A surface crowded with carboxylates is hard to bind, because each one that gets covered gives up water and needs something in return. That was the problem on UPF0346 protein FD40_GL000604 from Bacilli, where a mostly helical site mixed acidic side chains with tyrosines and a few aliphatic groups.

Target sequence: MRQSFYQYLMTLRNPDSHTMIAEFANNAFNDQYFPKQMQDYEELSNYLELNGSYLPNMDVFDEAYRMYLDKMN

Starting minibinder, 78 residues: MTEKSKKLIPEAKEEFEELKAFVEEQAAKGNITYAEAHGLGAGIYNVFWDLMDPDDRDELALVLIDRMREFRKIMAAN

Predicted structure:
Amino acid sequence: MRQSFYQYLMTLRNPDSHTMIAEFANNAFNDQYFPKQMQDYEELSNYLELNGSYLPNMDVFDEAYRMYLDKMN
Amino acid sequence: MTEKSKKLIPEAKEEFEELKAFVEEQAAKGNITYAEAHGLGAGIYNVFWDLMDPDDRDELALVLIDRMREFRKIMAAN
Repeated sequence: MRQSFYQYLMTLRNPDSHTMIAEFANNAFNDQYFPKQMQDYEELSNYLELNGSYLPNMDVFDEAYRMYLDKMN
Repeated sequence: MTEKSKKLIPEAKEEFEELKAFVEEQAAKGNITYAEAHGLGAGIYNVFWDLMDPDDRDELALVLIDRMREFRKIMAAN
């Protein structure tokens, strides 16, 4: 069973970390509408473009998603 | 990767290069937002996504990721 992007992202939460990835994970945790079962990059990207005001820029999401793909393979 | 997907990836890259040229032109004129460019890229992505085997869609995602980064650079430059 392939882990969802959200499940992976939650493993990156670190309340003591100042990295942009950890902050993304923390904010996504608090985002009640995050599509937690979604795996497709385009669908996640579209959600975050519309609803992801907590991201400093989409490069942070792109980095996290690439890490996710590396983990899944 | 399937042989079908191996042929489709270069075709997708070619479509994205054509879109990149269009986005560069429109951005220089102030005629396009990043959201609009993203939507156009999503259209290309979705056509190829439907054609590709599910196990090979990660490779298509990597192509889209690279293209979206280029669009953000284009928007930042204009």

All structures and binding effects described here were inferred by computation, not observed in experiments. Each candidate was made from the best design so far, called the parent, and compared with it. Mutations always refer to the binder, and target residues are identified as such.

## Candidate 1: Tyr34Phe

Tyr34Phe removed a hydroxyl from helix 2. The starting design had no reliable placement on the target, so none of its residues had assignable contacts. Predicted binding was unchanged, the placement stayed uncertain, and the parent was kept.

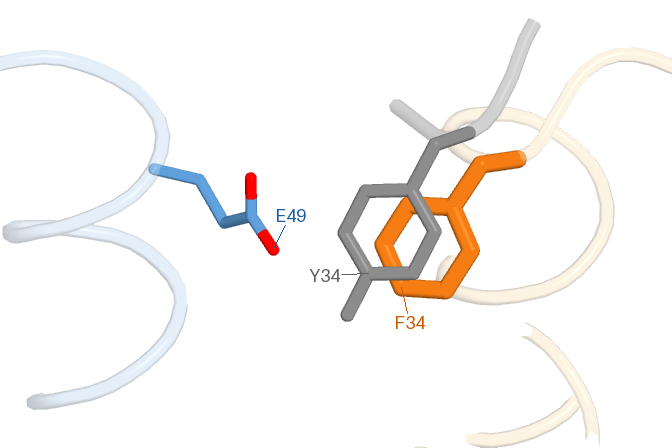
Tyr34Phe beside target Glu49, with the old side chain in gray, the new one in orange and the target in blue. In every panel, a dashed line is a polar contact in that particular model; some don't hold up in repeat predictions, and the text doesn't count them.

## Candidate 2: Asn46Phe + Ile65Gln

This pair put a ring on helix 2 and an amide on helix 3. Predicted binding was reduced. With neither design convincingly docked, contacts could not explain why.

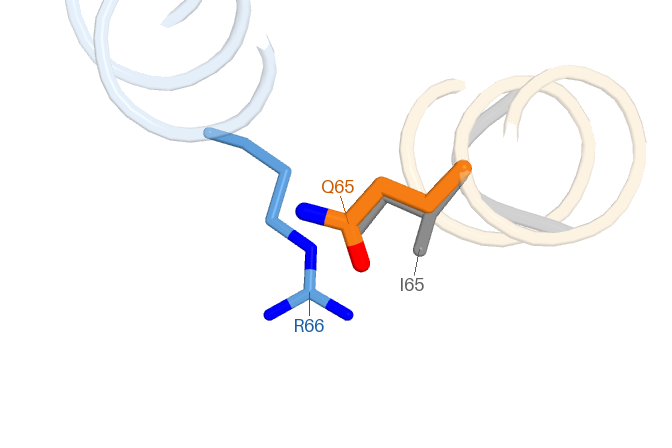
Ile65Gln near target Arg66, with the old binder overlaid on the new pose.

## Candidate 3: Asp58Tyr + Arg72Lys

On helix 3, an acid became aromatic and an arginine became a shorter cation. The candidate was predicted to bind worse. Its binding mode remained unresolved, and the two effects could not be separated.

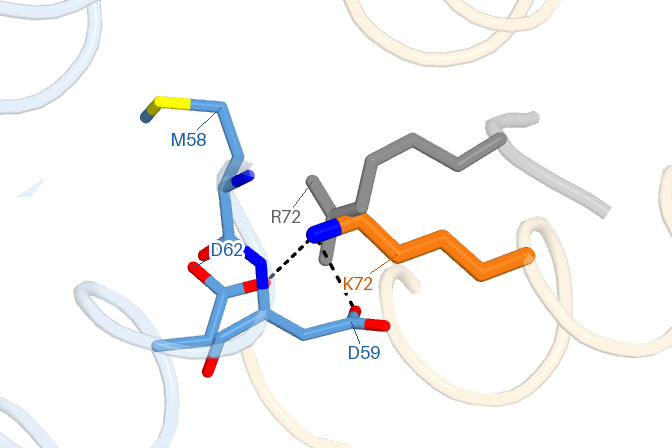
Arg72Lys with target Met58, Asp59 and Asp62.

## Candidate 4: Asp58Gln + Arg72Ala

Here the same two positions both lost their charge. The modelled interaction got weaker, again without a dependable geometry. Together with the previous candidate, this suggested that at least one of the original residues was useful.

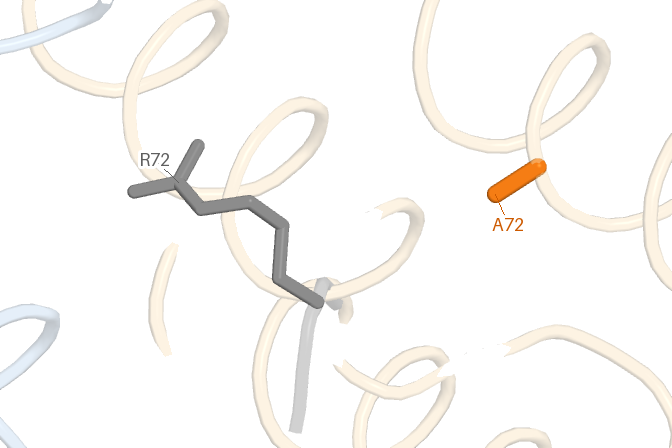
Arg72Ala, with the old binder overlaid on the new pose and no target residue near enough to draw.

## Candidate 5: Tyr45Trp + Leu64Asn

These mutations enlarged a ring on helix 2 and made a hydrophobic position on helix 3 polar. The combination was computed to be unfavorable. No trustworthy interface emerged to show which was responsible.

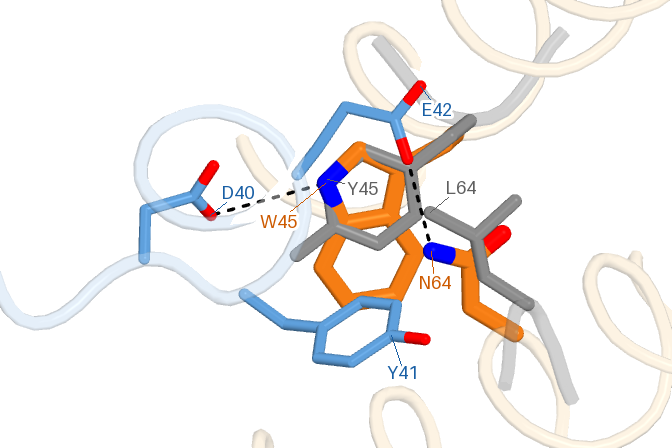
Tyr45Trp + Leu64Asn with target Asp40, Tyr41 and Glu42.

## Candidate 6: His38Arg

His38Arg replaced a mostly neutral ring on helix 2, with no assignable partner, by a long cation. Predicted binding was improved, and this became the parent.

The binder now had a credible placement, with its Arg38 hydrogen bonding to target Asn46 and resting against target Glu49. A far-reaching, positively charged donor probably gave it a foothold on the acidic surface.

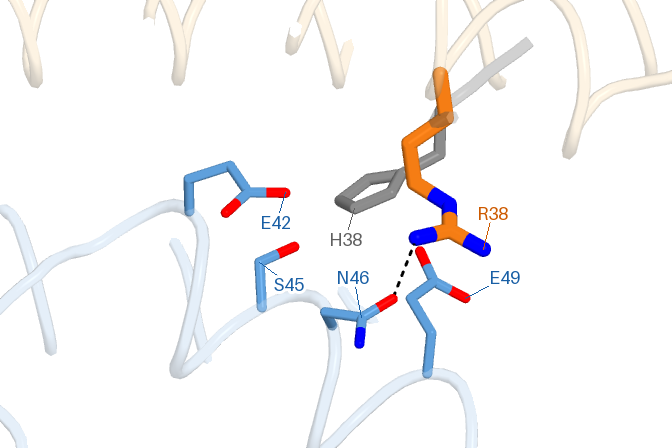
His38Arg with target Glu42, Ser45, Asn46 and Glu49.

## Candidate 7: Asn46Tyr + Trp49Arg

On binder helix 2, Asn46 had no consistent partner and Trp49 only grazed target Asp40. With both replaced, the modelled interaction got stronger, and the pair was carried forward.

The new Tyr46 lay against target Glu42 and hydrogen bonded to it, while Arg49 formed salt bridges with target Asp40 and Glu43. Binder Arg38 also gained a salt bridge to target Glu42 and a hydrogen bond to target Ser45. Better pairing of the acid cluster was the likely reason, though this candidate isolated neither mutation.

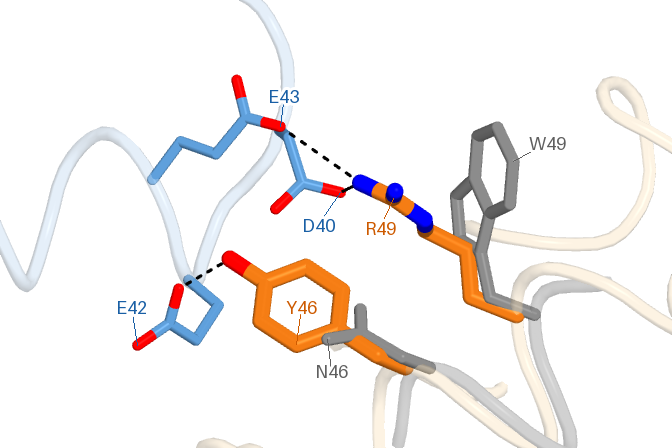
Asn46Tyr + Trp49Arg with target Asp40, Glu42 and Glu43.

## Candidate 8: Arg49Tyr

Arg49Tyr put a neutral ring in place of the cation bridging target Asp40 and Glu43. It was predicted to be damaging.

The tyrosine merely brushed target Asp40, and both salt bridges were gone. A new hydrogen bond from binder Tyr46 to that aspartate apparently could not compensate, which argued for positive charge at position 49.

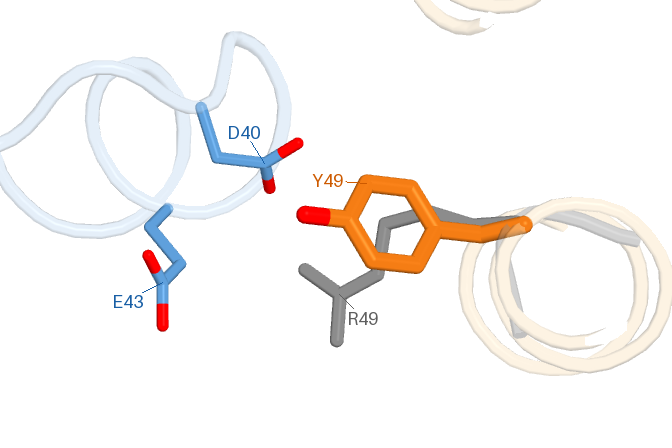
Arg49Tyr with target Asp40 and Glu43.

## Candidate 9: Ala42Ile

Ala42Ile added bulk where a methyl group on helix 2 touched target Glu42. Predicted binding was reduced.

Isoleucine kept that contact, but its neighbours rearranged. Target Glu42 traded its salt bridge with binder Arg38 for one with binder Arg49, and binder Tyr45 lost its hydrogen bond to target Asp40. The branched side chain may have crowded the polar network.

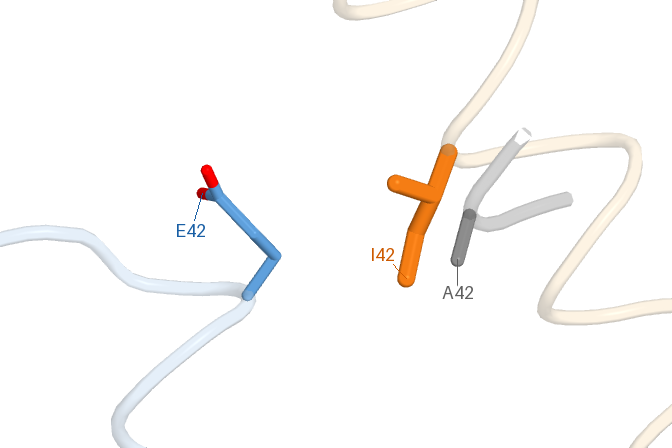
Ala42Ile beside target Glu42.

## Candidate 10: Leu64Tyr

Leu64Tyr changed a helix 3 residue that sat against target Tyr41 and Glu42. It was predicted to be tolerated, with no gain, so leucine stayed. The ring touched the same two residues and seemingly added nothing useful.

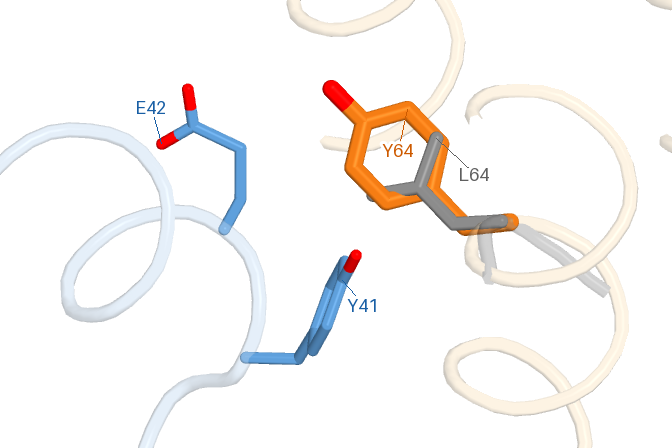
Leu64Tyr with target Tyr41 and Glu42.

## Candidate 11: Ile65Met

Ile65Met introduced an unbranched chain where helix 3 met target Tyr41, Asp62 and Arg66. This candidate was predicted to bind better and became the parent.

Methionine retained those contacts and also reached target Tyr65. Binder Ala61 now touched target Tyr41, and binder Arg69 touched target Asp62. Removing the branch near the backbone may have let the helix settle more snugly.

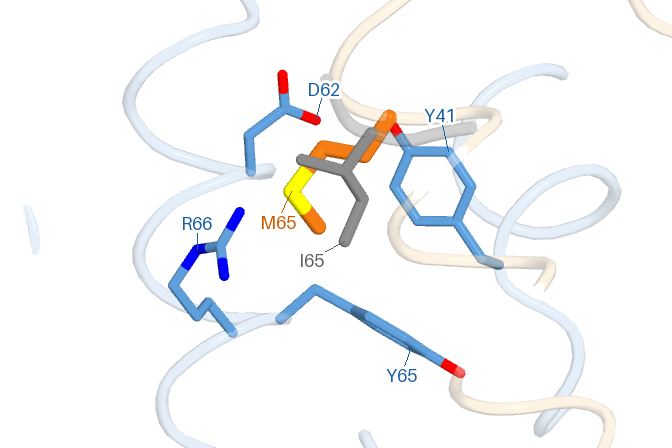
Ile65Met with target Tyr41, Asp62, Tyr65 and Arg66.

## Candidate 12: Met68Phe

Met68Phe replaced a helix 3 residue that made no lasting contact with the target. The mutation was computed to be favorable and was kept.

The ring packed against target Tyr41 and Glu42, although binder Arg69 lost its contact with target Asp62. A broad, rigid side chain probably covered surface that methionine had left unused.

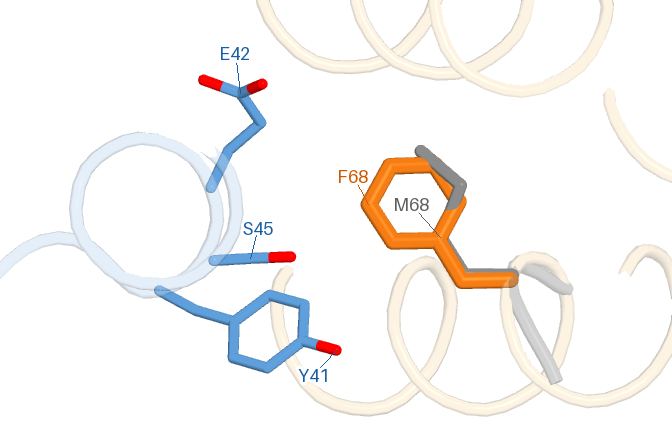
Met68Phe with target Tyr41, Glu42 and Ser45.

## Candidate 13: Arg38Phe

Binder Arg38 by now formed salt bridges with target Glu42 and Glu49 and hydrogen bonds with target Ser45 and Asn46. With phenylalanine there, predicted binding was greatly reduced.

The ring still touched target Ser45 and Asn46 but made none of those polar bonds, and binder Arg49 lost its bridge to target Glu43. Filling the space was evidently not enough.

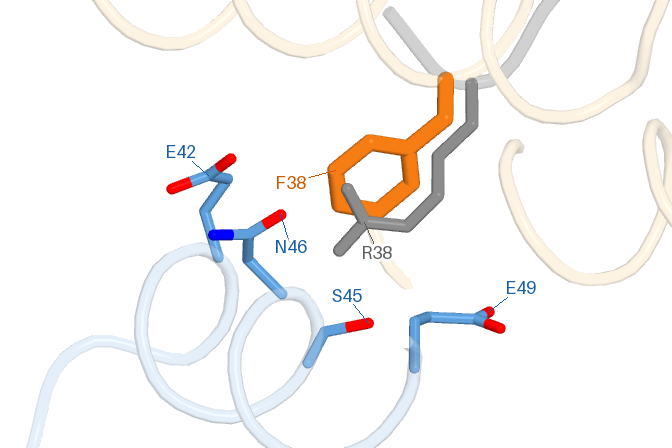
Arg38Phe with target Glu42, Ser45, Asn46 and Glu49.

## Candidate 14: Ala61Phe + Arg72His

On binder helix 3, Ala61 touched target Tyr41, while Arg72 lay against target Met58 and paired with target Asp59 and Asp62. The double mutant was predicted to bind far worse.

It could no longer be placed reliably. Crowding by the ring, loss of the salt bridges, or both could have been responsible.

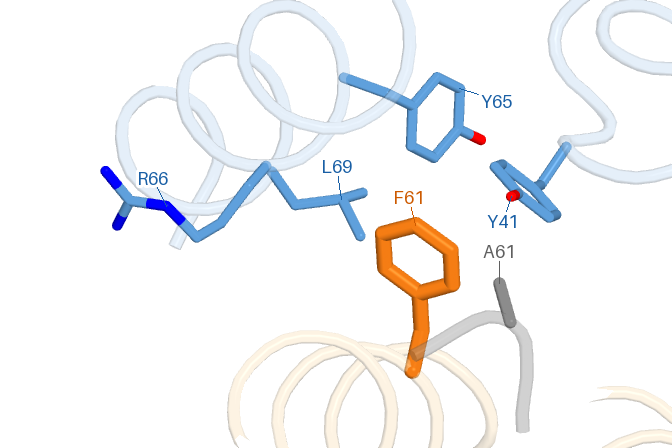
Ala61Phe with target Tyr41, Tyr65, Arg66 and Leu69.

## Candidate 15: Met65Val

Met65Val shortened the side chain contacting target Tyr41, Asp62 and Tyr65. The modelled interaction got weaker.

Valine missed target Tyr65, binder Ala61 left target Tyr41, and binder Arg38 lost its bridge to target Glu49. As with isoleucine, branching at the beta carbon seemed a poor fit.

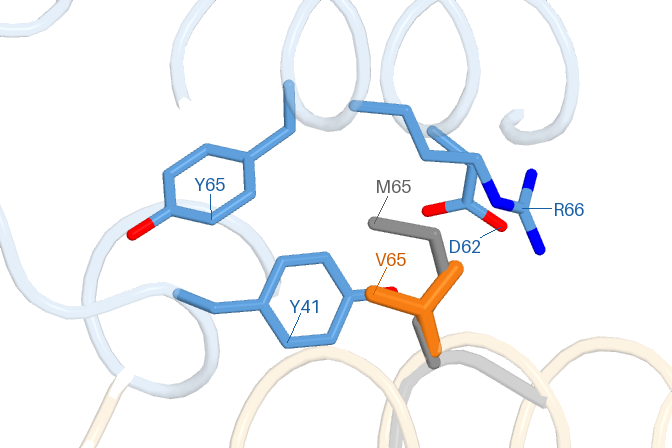
Met65Val with target Tyr41, Asp62, Tyr65 and Arg66.

## Candidate 16: Met65Leu

Met65Leu replaced the same methionine with a chain branched one carbon further out than valine. Predicted binding was unchanged, and methionine stayed.

Leucine touched target Tyr41 and Asp62 but not Tyr65, so that last contact looked dispensable. Avoiding beta branching, which helices accommodate poorly, better explained the hydrophobic series.

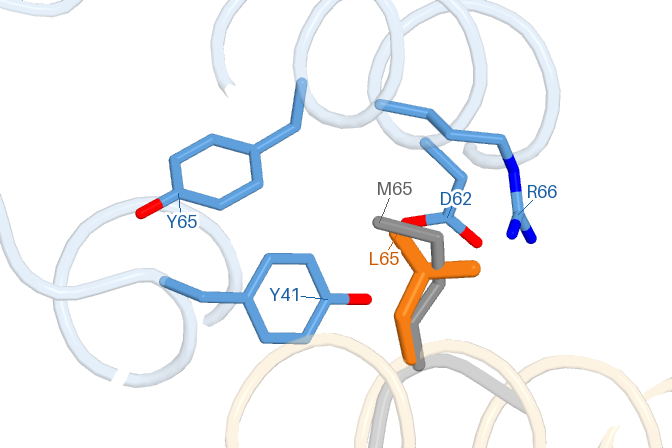
Met65Leu with target Tyr41, Asp62, Tyr65 and Arg66.

## Candidate 17: Arg38Lys + Leu64Tyr

This pair changed the cation engaging target Glu42, Ser45, Asn46 and Glu49, and the leucine beside target Tyr41 and Glu42. It was predicted to be severely damaging.

Lysine kept both salt bridges and the hydrogen bond to target Asn46 but lost target Ser45. Target Glu42 hydrogen bonded to binder Tyr64 instead of binder Tyr46. Since Leu64Tyr had been tolerated, albeit in an earlier parent, lysine was the likelier cause, perhaps because it lacks arginine's broad array of donors.

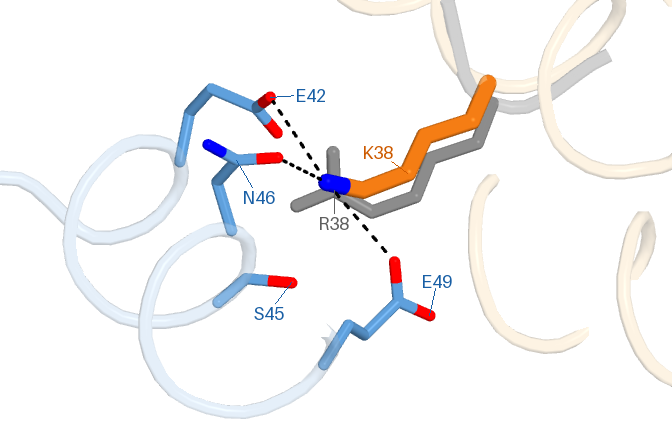
Arg38Lys with target Glu42, Ser45, Asn46 and Glu49.

## Candidate 18: Arg38Gln + Phe68Val

These mutations neutralized the same arginine and removed the ring covering target Tyr41 and Glu42. The modelled interaction got much weaker, and no reliable binding mode remained. Polar bonding and packing may both have suffered, in unknown shares.

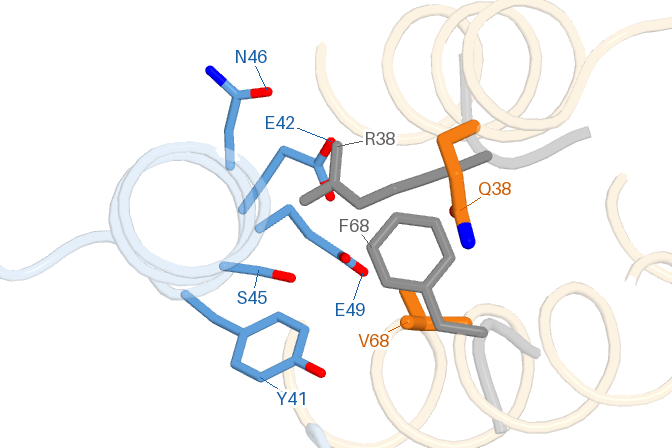
Arg38Gln + Phe68Val with target Tyr41, Glu42, Ser45, Asn46 and Glu49.

## Candidate 19: Leu62Pro

Leu62Pro changed the helix 3 residue resting against target Leu69. It was computed to be unfavorable. Proline touched target Arg66 instead, giving up a hydrophobic contact and possibly distorting the helix, since it has no backbone NH to donate.

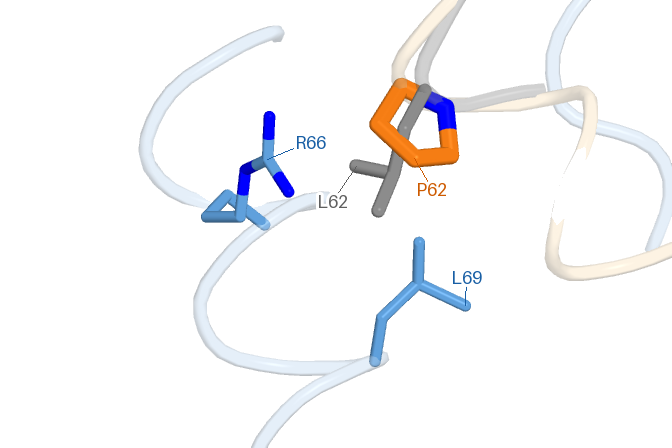
Leu62Pro with target Arg66 and Leu69.

## What the predictions favored

The best design was candidate 12, carrying His38Arg + Asn46Tyr + Trp49Arg + Ile65Met + Met68Phe. It had a confidently modelled interface and was predicted to bind far better than the start.

Final sequence: MTEKSKKLIPEAKEEFEELKAFVEEQAAKGNITYAEARGLGAGIYYVFRDLMDPDDRDELALVLMDRFREFRKIMAAN

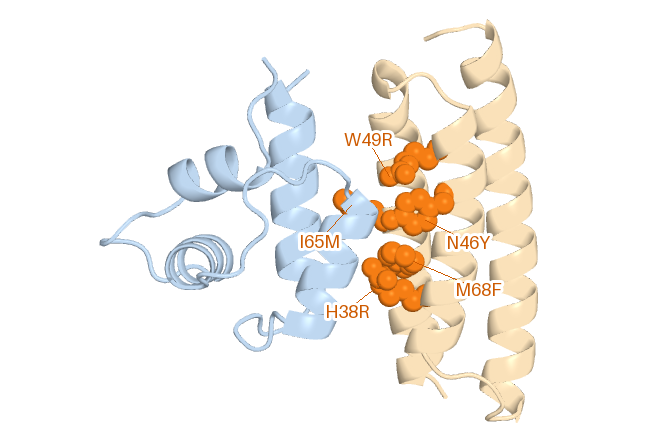
The final complex, with the target pale blue, the binder pale orange and side chains that differ from the start as orange spheres.

On binder helix 2, the predictions favored cations and hydrogen bond donors facing the target's acids. Arg38 had the strongest support, followed by Arg49. Binder Tyr34, Tyr45 and Tyr46 added hydrogen bonds of unproven individual value, and position 42 did better small.

On binder helix 3, they favored hydrophobic packing around target Tyr41, with methionine or leucine at 65, phenylalanine at 68, and leucine or tyrosine at 64. Salt bridges flanked this patch, joining binder Arg72 to target Asp59 and Asp62, binder Asp58 to target Arg2, and binder Asp66 to target Arg66, though none was tested alone.

The predictions argued against swapping binder Arg38 or Arg49 for aromatic rings, beta branching at 42 or 65, and proline at 62. Paired mutations also cast doubt on bulk at 61 and on treating lysine as a substitute for Arg38.